# Side-chain requirements of a nanobody against a ToxB-like domain

The site on this ToxB-like N-terminal domain, from a protein of the Colletotrichum gloeosporioides species complex, poses a mixed chemical problem. Its strands display Arg47, Arg50 and Asp37 among small residues such as Ser38 and Ala48, so a binder must accommodate both charges while fitting a surface of uneven relief.

Target sequence: MRATLLVILTTCFAGVTIAQQTACQIELLNINQEVVDSVCIPCDSTRAMRDATAPHGAVNYQVHVDSNCGVGLDRGNLVNGATFRSAGPCTP

Starting nanobody: QVQLVESGGGLVRTGGSLRLSCAASGSISGIDSMKWYRQAPGLQREWIATISSSGSTKYASSVEGRFTGSRENEETVYLYLNNLEPEDTAVYYCEVEDIETGEFYWGQGTQVTVSS

Structure prediction before any mutation:
Amino acid sequence: MRATLLVILTTCFAGVTIAQQTACQIELLNINQEVVDSVCIPCDSTRAMRDATAPHGAVNYQVHVDSNCGVGLDRGNLVNGATFRSAGPCTP
Amino acid sequence: QVQLVESGGGLVRTGGSLRLSCAASGSISGIDSMKWYRQAPGLQREWIATISSSGSTKYASSVEGRFTGSRENEETVYLYLNNLEPEDTAVYYCEVEDIETGEFYWGQGTQVTVSS
């Protein structure tokens, strides 16, 4: 039954595609633990995230995620008590 | 350059609904997520929604369950505002990042006024 094998092959290809396109939903929280931005960031990629609630004007971050959804900043450090949280996988 | 135009704002009564639109145009290397923000007089700009390129959505807790974002195509998103309250009165802005340059763009905004 070659149709069943094609479905299995499609599933394996979809698995490989999902692994290559794996992305992480990243939330930016302010000091009050409110989510002030949420972006789906592909693994091994950088996207901008913004804290518009910052006391002296919006703060922009260049947020990098690695293949394990580890979060880093391409520059600088978190300020104003802000933190990042991974909220699981997503589709960008 | 990228141009964003928000539209669909207006005056509505409490409990009313509106649909906001945002259209991006110009030379964009790559659009990914499109976001909605709002700003009431005297307050800071507040993130309210992110709509990914695939159309998936995330919302600020203040609007979740009442507002719905959707994506028509790569350059156009909507924001459906339901069960509006006076506290939702603000100028609503759309924002996009060009993922190749890292630059942000946003439009002039569209005014939403909710009367009691």

All structures and effects on binding are computational judgements of a modelled interface, not measurements. Numbering is sequential along each chain, without an antibody scheme. Each candidate carries swaps in the nanobody and is compared with the parent sequence, the best design so far.

## 1. T50N

Thr50, in CDR2, rests against target Ser38 and hydrogen-bonds to its backbone. T50N is predicted to come out far behind the parent sequence. No reliable pose emerges; the longer amide may be unable to reproduce threonine's geometry.

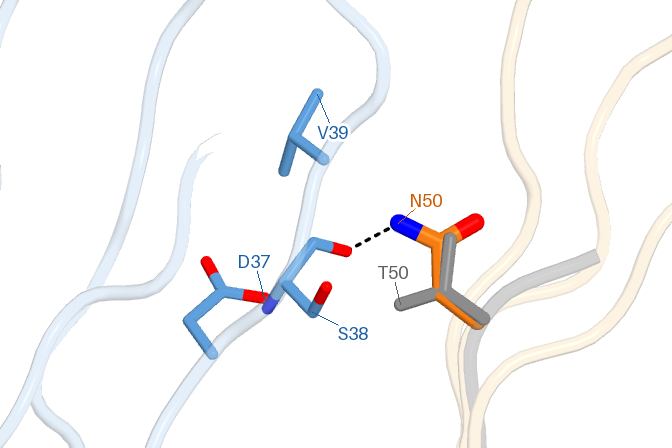
T50N beside target Asp37, Ser38 and Val39, with the old side chain gray, the new one orange and target residues blue. Here and below, any dashes link polar atoms that lie close in one sampled model; the description keeps to bonds found in a majority of the models.

## 2. S54Q

Ser54, in CDR2, hydrogen-bonds to the backbone of target Thr91. The modelled S54Q variant seems no different as a binder. Glutamine lies against target Thr91 and Pro92, perhaps offsetting the lost bond.

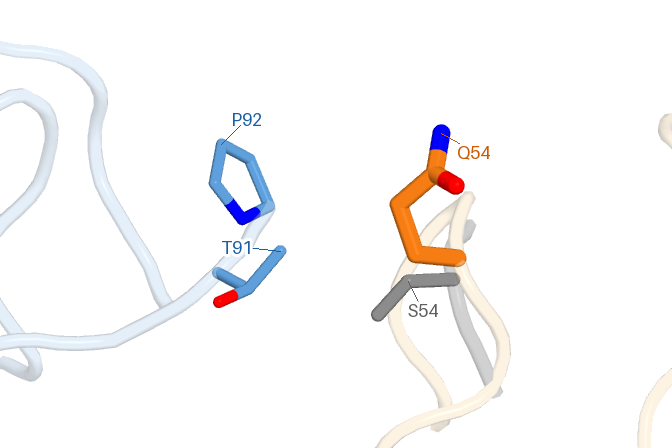
S54Q with target Thr91 and Pro92.

## 3. E95S

Glu95, in CDR3, forms a salt bridge with target Arg50. Predicted affinity after E95S is reduced. The complex cannot be placed with confidence, plausibly because short, neutral serine leaves the arginine without its partner.

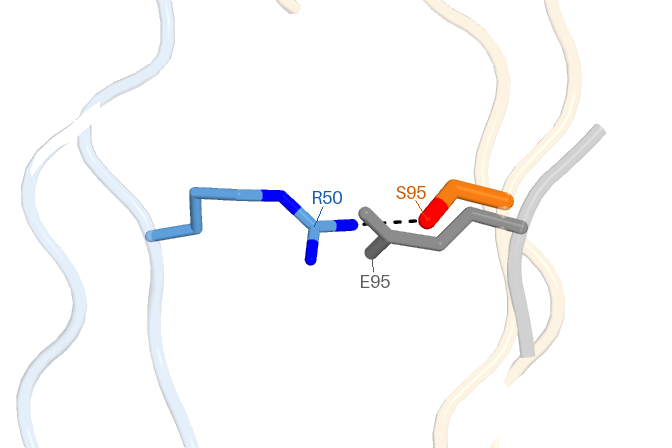
E95S with target Arg50.

## 4. S52T

Ser52, in CDR2, grazes target Thr91 and Pro92. With S52T, binding is expected to decrease sharply. The model finds no dependable arrangement, suggesting little room for a branched side chain.

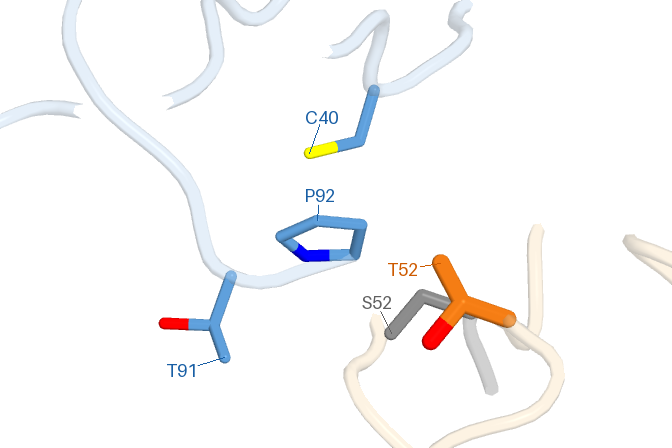
S52T with target Cys40, Thr91 and Pro92.

## 5. T57V

Thr57, in CDR2, has no persistent contact with the target. T57V should, by prediction, come out ahead, and it joins the parent sequence. Valine makes no lasting contact either, so the contacts leave the gain unexplained.

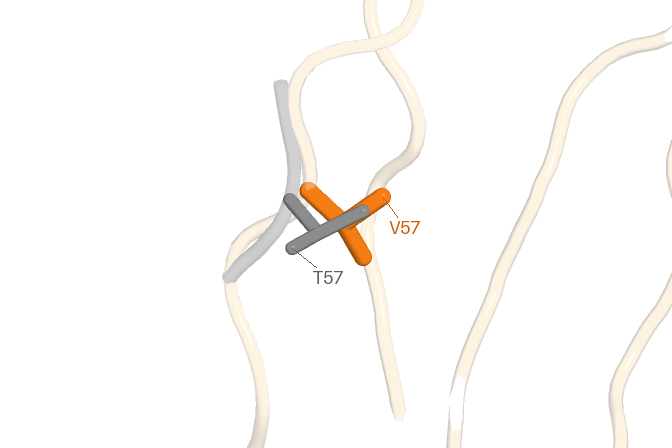
T57V, with no target residue close enough to draw.

## 6. E97W

Glu97, in CDR3, lies against target Ala48 and hydrogen-bonds to its backbone. Modelled in the complex, E97W appears a much stronger binder and is carried forward. Tryptophan gives up that bond but spreads over target Thr46, Arg47 and Ala48, while nanobody Ser54 gains a backbone-to-backbone hydrogen bond with target Pro92. The broad indole probably suits the alanine methyl and the nonpolar stretch of the arginine.

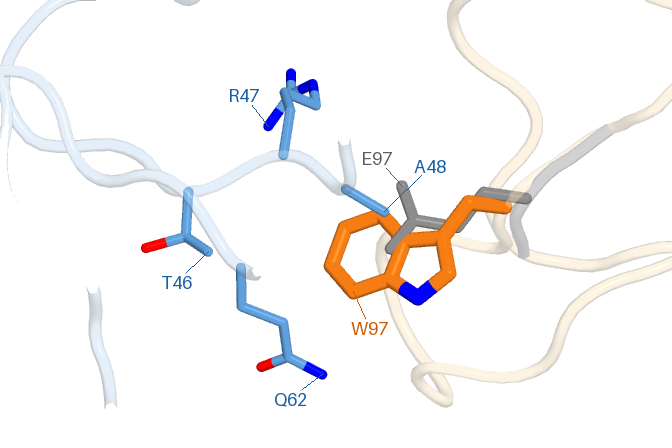
E97W with target Thr46, Arg47, Ala48 and Gln62.

## 7. K35F

Lys35, in CDR1, forms a salt bridge with target Asp37. Computed affinity after K35F is greatly reduced. No convincing pose remains. Phenylalanine cannot pair with a carboxylate, and its ring may also crowd the interface.

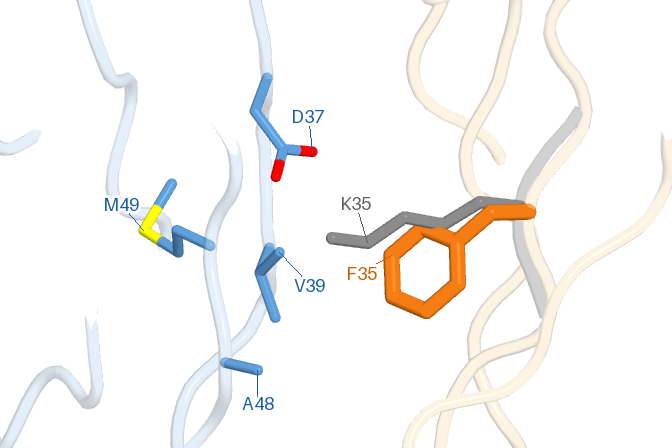
K35F laid onto the earlier design's pose, with target Asp37, Val39, Ala48 and Met49.

## 8. I28L

Ile28, in CDR1, makes no consistent target contact. With I28L, binding is expected to stay level. Leucine likewise stays clear, so the change in branching probably matters little.

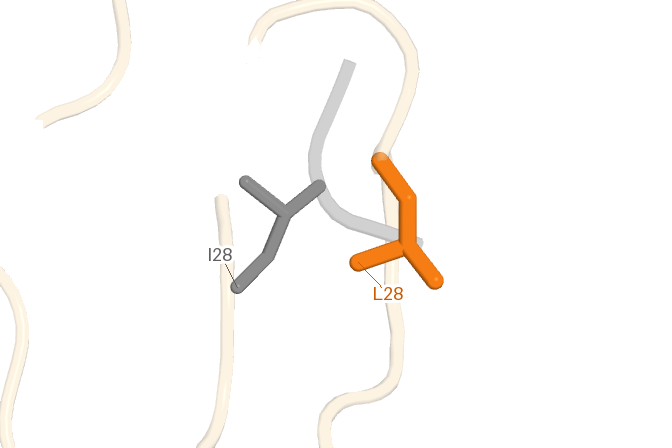
I28L, with no target residue near enough to show.

## 9. K58Y/W97F

Lys58, in CDR2, rests on target Gln25 and Ser38, while Trp97 covers target Thr46, Arg47 and Ala48. K58Y/W97F is predicted to fall far behind the parent sequence. Tyrosine touches and hydrogen-bonds to Gln25 but leaves Ser38, and phenylalanine retains only Ala48. Reduced coverage may be responsible, although neither swap can be blamed individually.

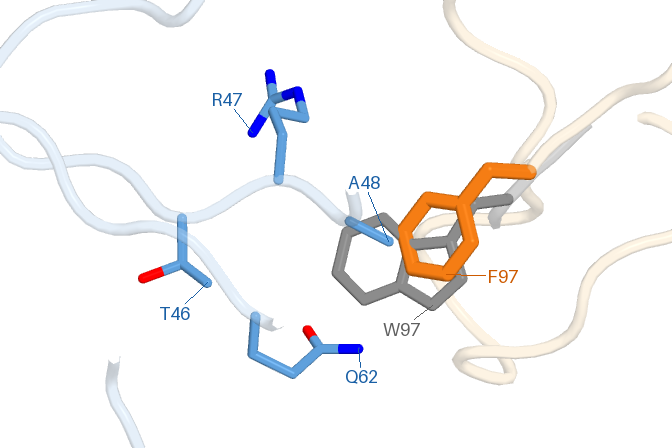
W97F with target Thr46, Arg47, Ala48 and Gln62.

## 10. S52A/S53M

In CDR2, Ser52 brushes target Thr91 and Pro92, and Ser53 only skims Pro92. The modelled S52A/S53M variant seems a stronger binder, and both swaps enter the parent sequence. Alanine settles against Pro92, whereas methionine remains marginal. Nanobody Ser54 gains packing on Thr91 and loses its bond to the Pro92 backbone, though that bond reappears in later models. A small nonpolar group plausibly suits the proline ring, but this candidate cannot separate the two contributions.

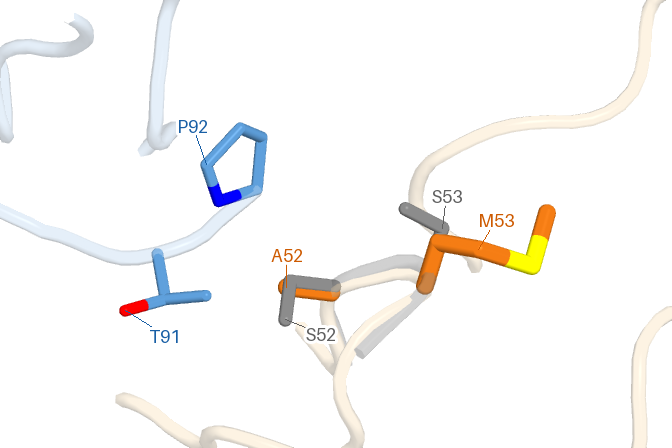
S52A/S53M with target Thr91 and Pro92.

## 11. T50V

Thr50 holds target Ser38 through packing and a hydrogen bond to its backbone. Predicted affinity after T50V is much reduced. Valine still touches Ser38 but cannot form the bond; nanobody Tyr37 also loses contact with target Arg50, and nanobody Lys58 with Ser38. Together with T50N, this suggests a need for a precisely placed hydroxyl, since neither similar shape nor polarity suffices.

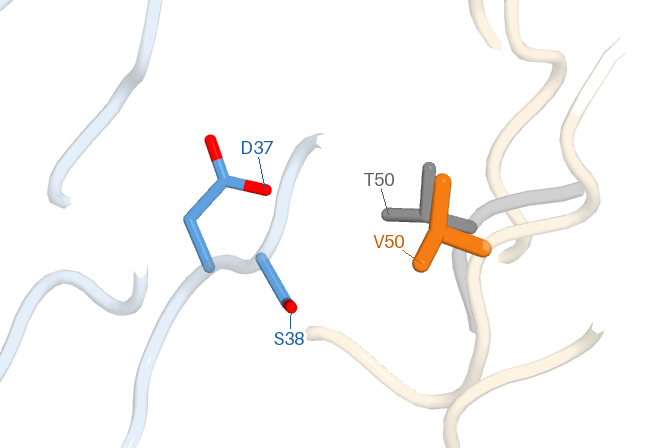
T50V with target Asp37 and Ser38.

## 12. W97T

In the current parent sequence, Trp97 lies across target Arg47 and Ala48. With W97T, binding is expected to decrease. Threonine scarcely reaches Ala48. Nanobody Asp32 gains packing on Arg47, but the contacts of nanobody Tyr37 with target Arg50 and nanobody Lys58 with target Ser38 disappear. As with glutamate and phenylalanine, the smaller side chain seems to cover too little surface.

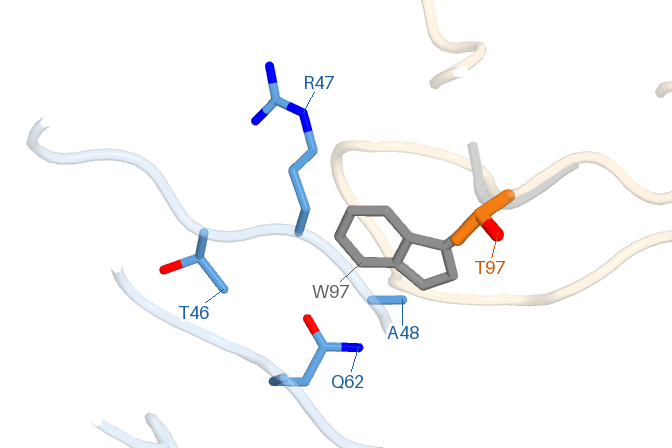
W97T with target Thr46, Arg47, Ala48 and Gln62.

## 13. S56T

Ser56, in CDR2, lightly touches target Thr91. S56T is predicted to come out level with the parent sequence, which is retained. Threonine is equally peripheral, so its extra methyl probably finds little to engage.

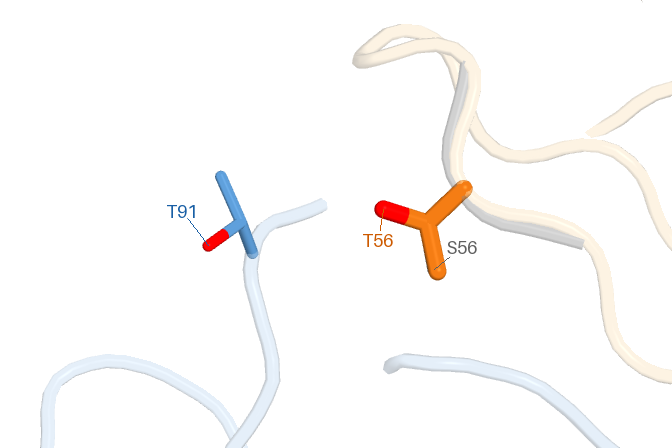
S56T with target Thr91.

## 14. S54R

Ser54 rests on target Thr91 and hydrogen-bonds to its backbone, while its own backbone bonds to that of target Pro92. Modelled with the target, S54R appears to bind about as well. Arginine loses the Thr91 bond, keeps the Pro92 bond and lies against both residues. As with glutamine, flexible packing may compensate.

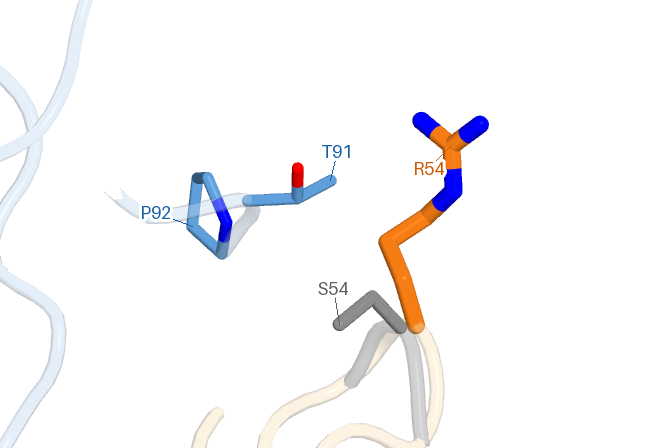
S54R with target Thr91 and Pro92.

## 15. I99F

Ile99, in CDR3, leans on target Arg47. Computed affinity after I99F is essentially unchanged. Phenylalanine keeps that contact, and nanobody Asp32 gains packing on the same arginine. Either hydrophobic side chain apparently provides adequate cover.

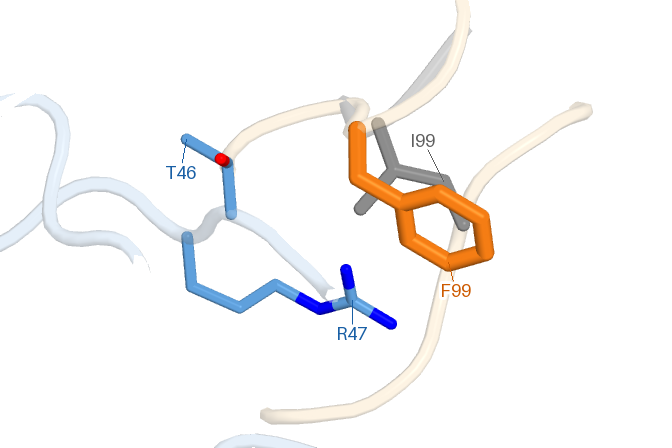
I99F with target Thr46 and Arg47.

## 16. S54F

Ser54 hydrogen-bonds to the backbones of target Thr91 and Pro92 and sits against the threonine. With S54F, binding is expected to decrease. Phenylalanine keeps the Pro92 bond and packs on the proline, but loses Thr91 altogether. Serine, glutamine and arginine all engage Thr91, so the rigid ring's failure to do so may explain the decline.

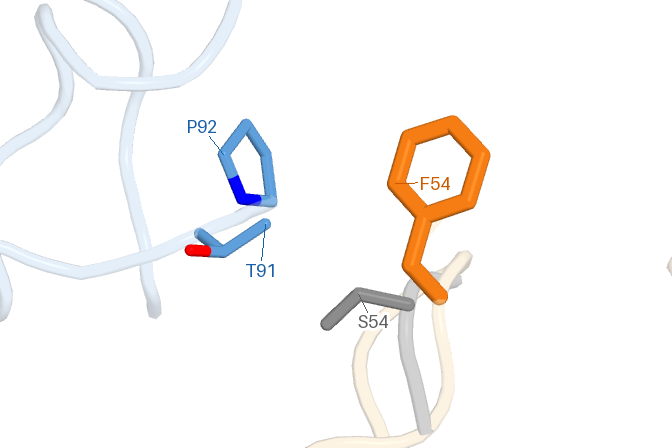
S54F with target Thr91 and Pro92.

## 17. K58R

Lys58 spans target Gln25 and Ser38. K58R should come out level in predicted binding, leaving the parent sequence in place. Arginine retains only Gln25, which suggests that the Ser38 contact is dispensable when a long, basic side chain remains.

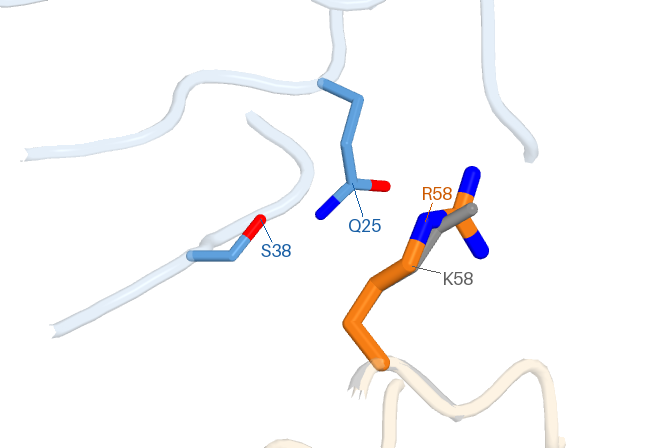
K58R with target Gln25 and Ser38.

## What the target asks of a binder

The best design carries S52A/S53M/T57V/E97W. Its interface is modelled with confidence, and it is predicted to bind far better than the starting nanobody.

Final sequence: QVQLVESGGGLVRTGGSLRLSCAASGSISGIDSMKWYRQAPGLQREWIATIAMSGSVKYASSVEGRFTGSRENEETVYLYLNNLEPEDTAVYYCEVWDIETGEFYWGQGTQVTVSS

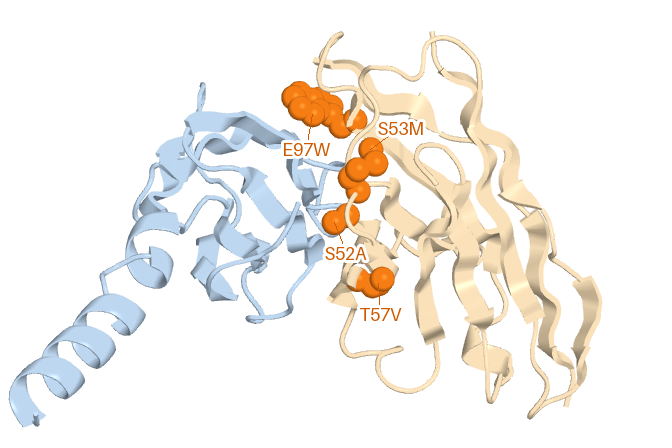
The final complex, with the target pale blue, the nanobody pale orange and side chains that differ from the start as orange spheres.

The predictions favor keeping three polar anchors on the nanobody: basic Lys35 opposite target Asp37, acidic Glu95 opposite target Arg50, and the Thr50 hydroxyl at the backbone of target Ser38. They also favor a broad aromatic, tryptophan, at position 97 over target Arg47 and Ala48, the largest predicted gain. Beside target Thr91 and Pro92, nanobody position 52 is best kept small and unbranched, and position 54 should hold serine or a flexible polar residue. Met53 is supported only alongside Ala52, and Val57 helps for no evident reason.

Other nanobody contacts persist but are untested: Asp32 pairs with target Arg47, framework Trp47 covers target Val35 to Ser38, and Gln44 bonds to the backbone of target Thr53 and Ala54, while Tyr37, Phe104 and Trp106 gather around target Arg50. Positions 28, 56, 58 and 99 tolerate the similar residues tried. The models argue against removing either tested salt bridge, replacing Thr50, branching at 52, phenylalanine at 54 and a smaller side chain at 97.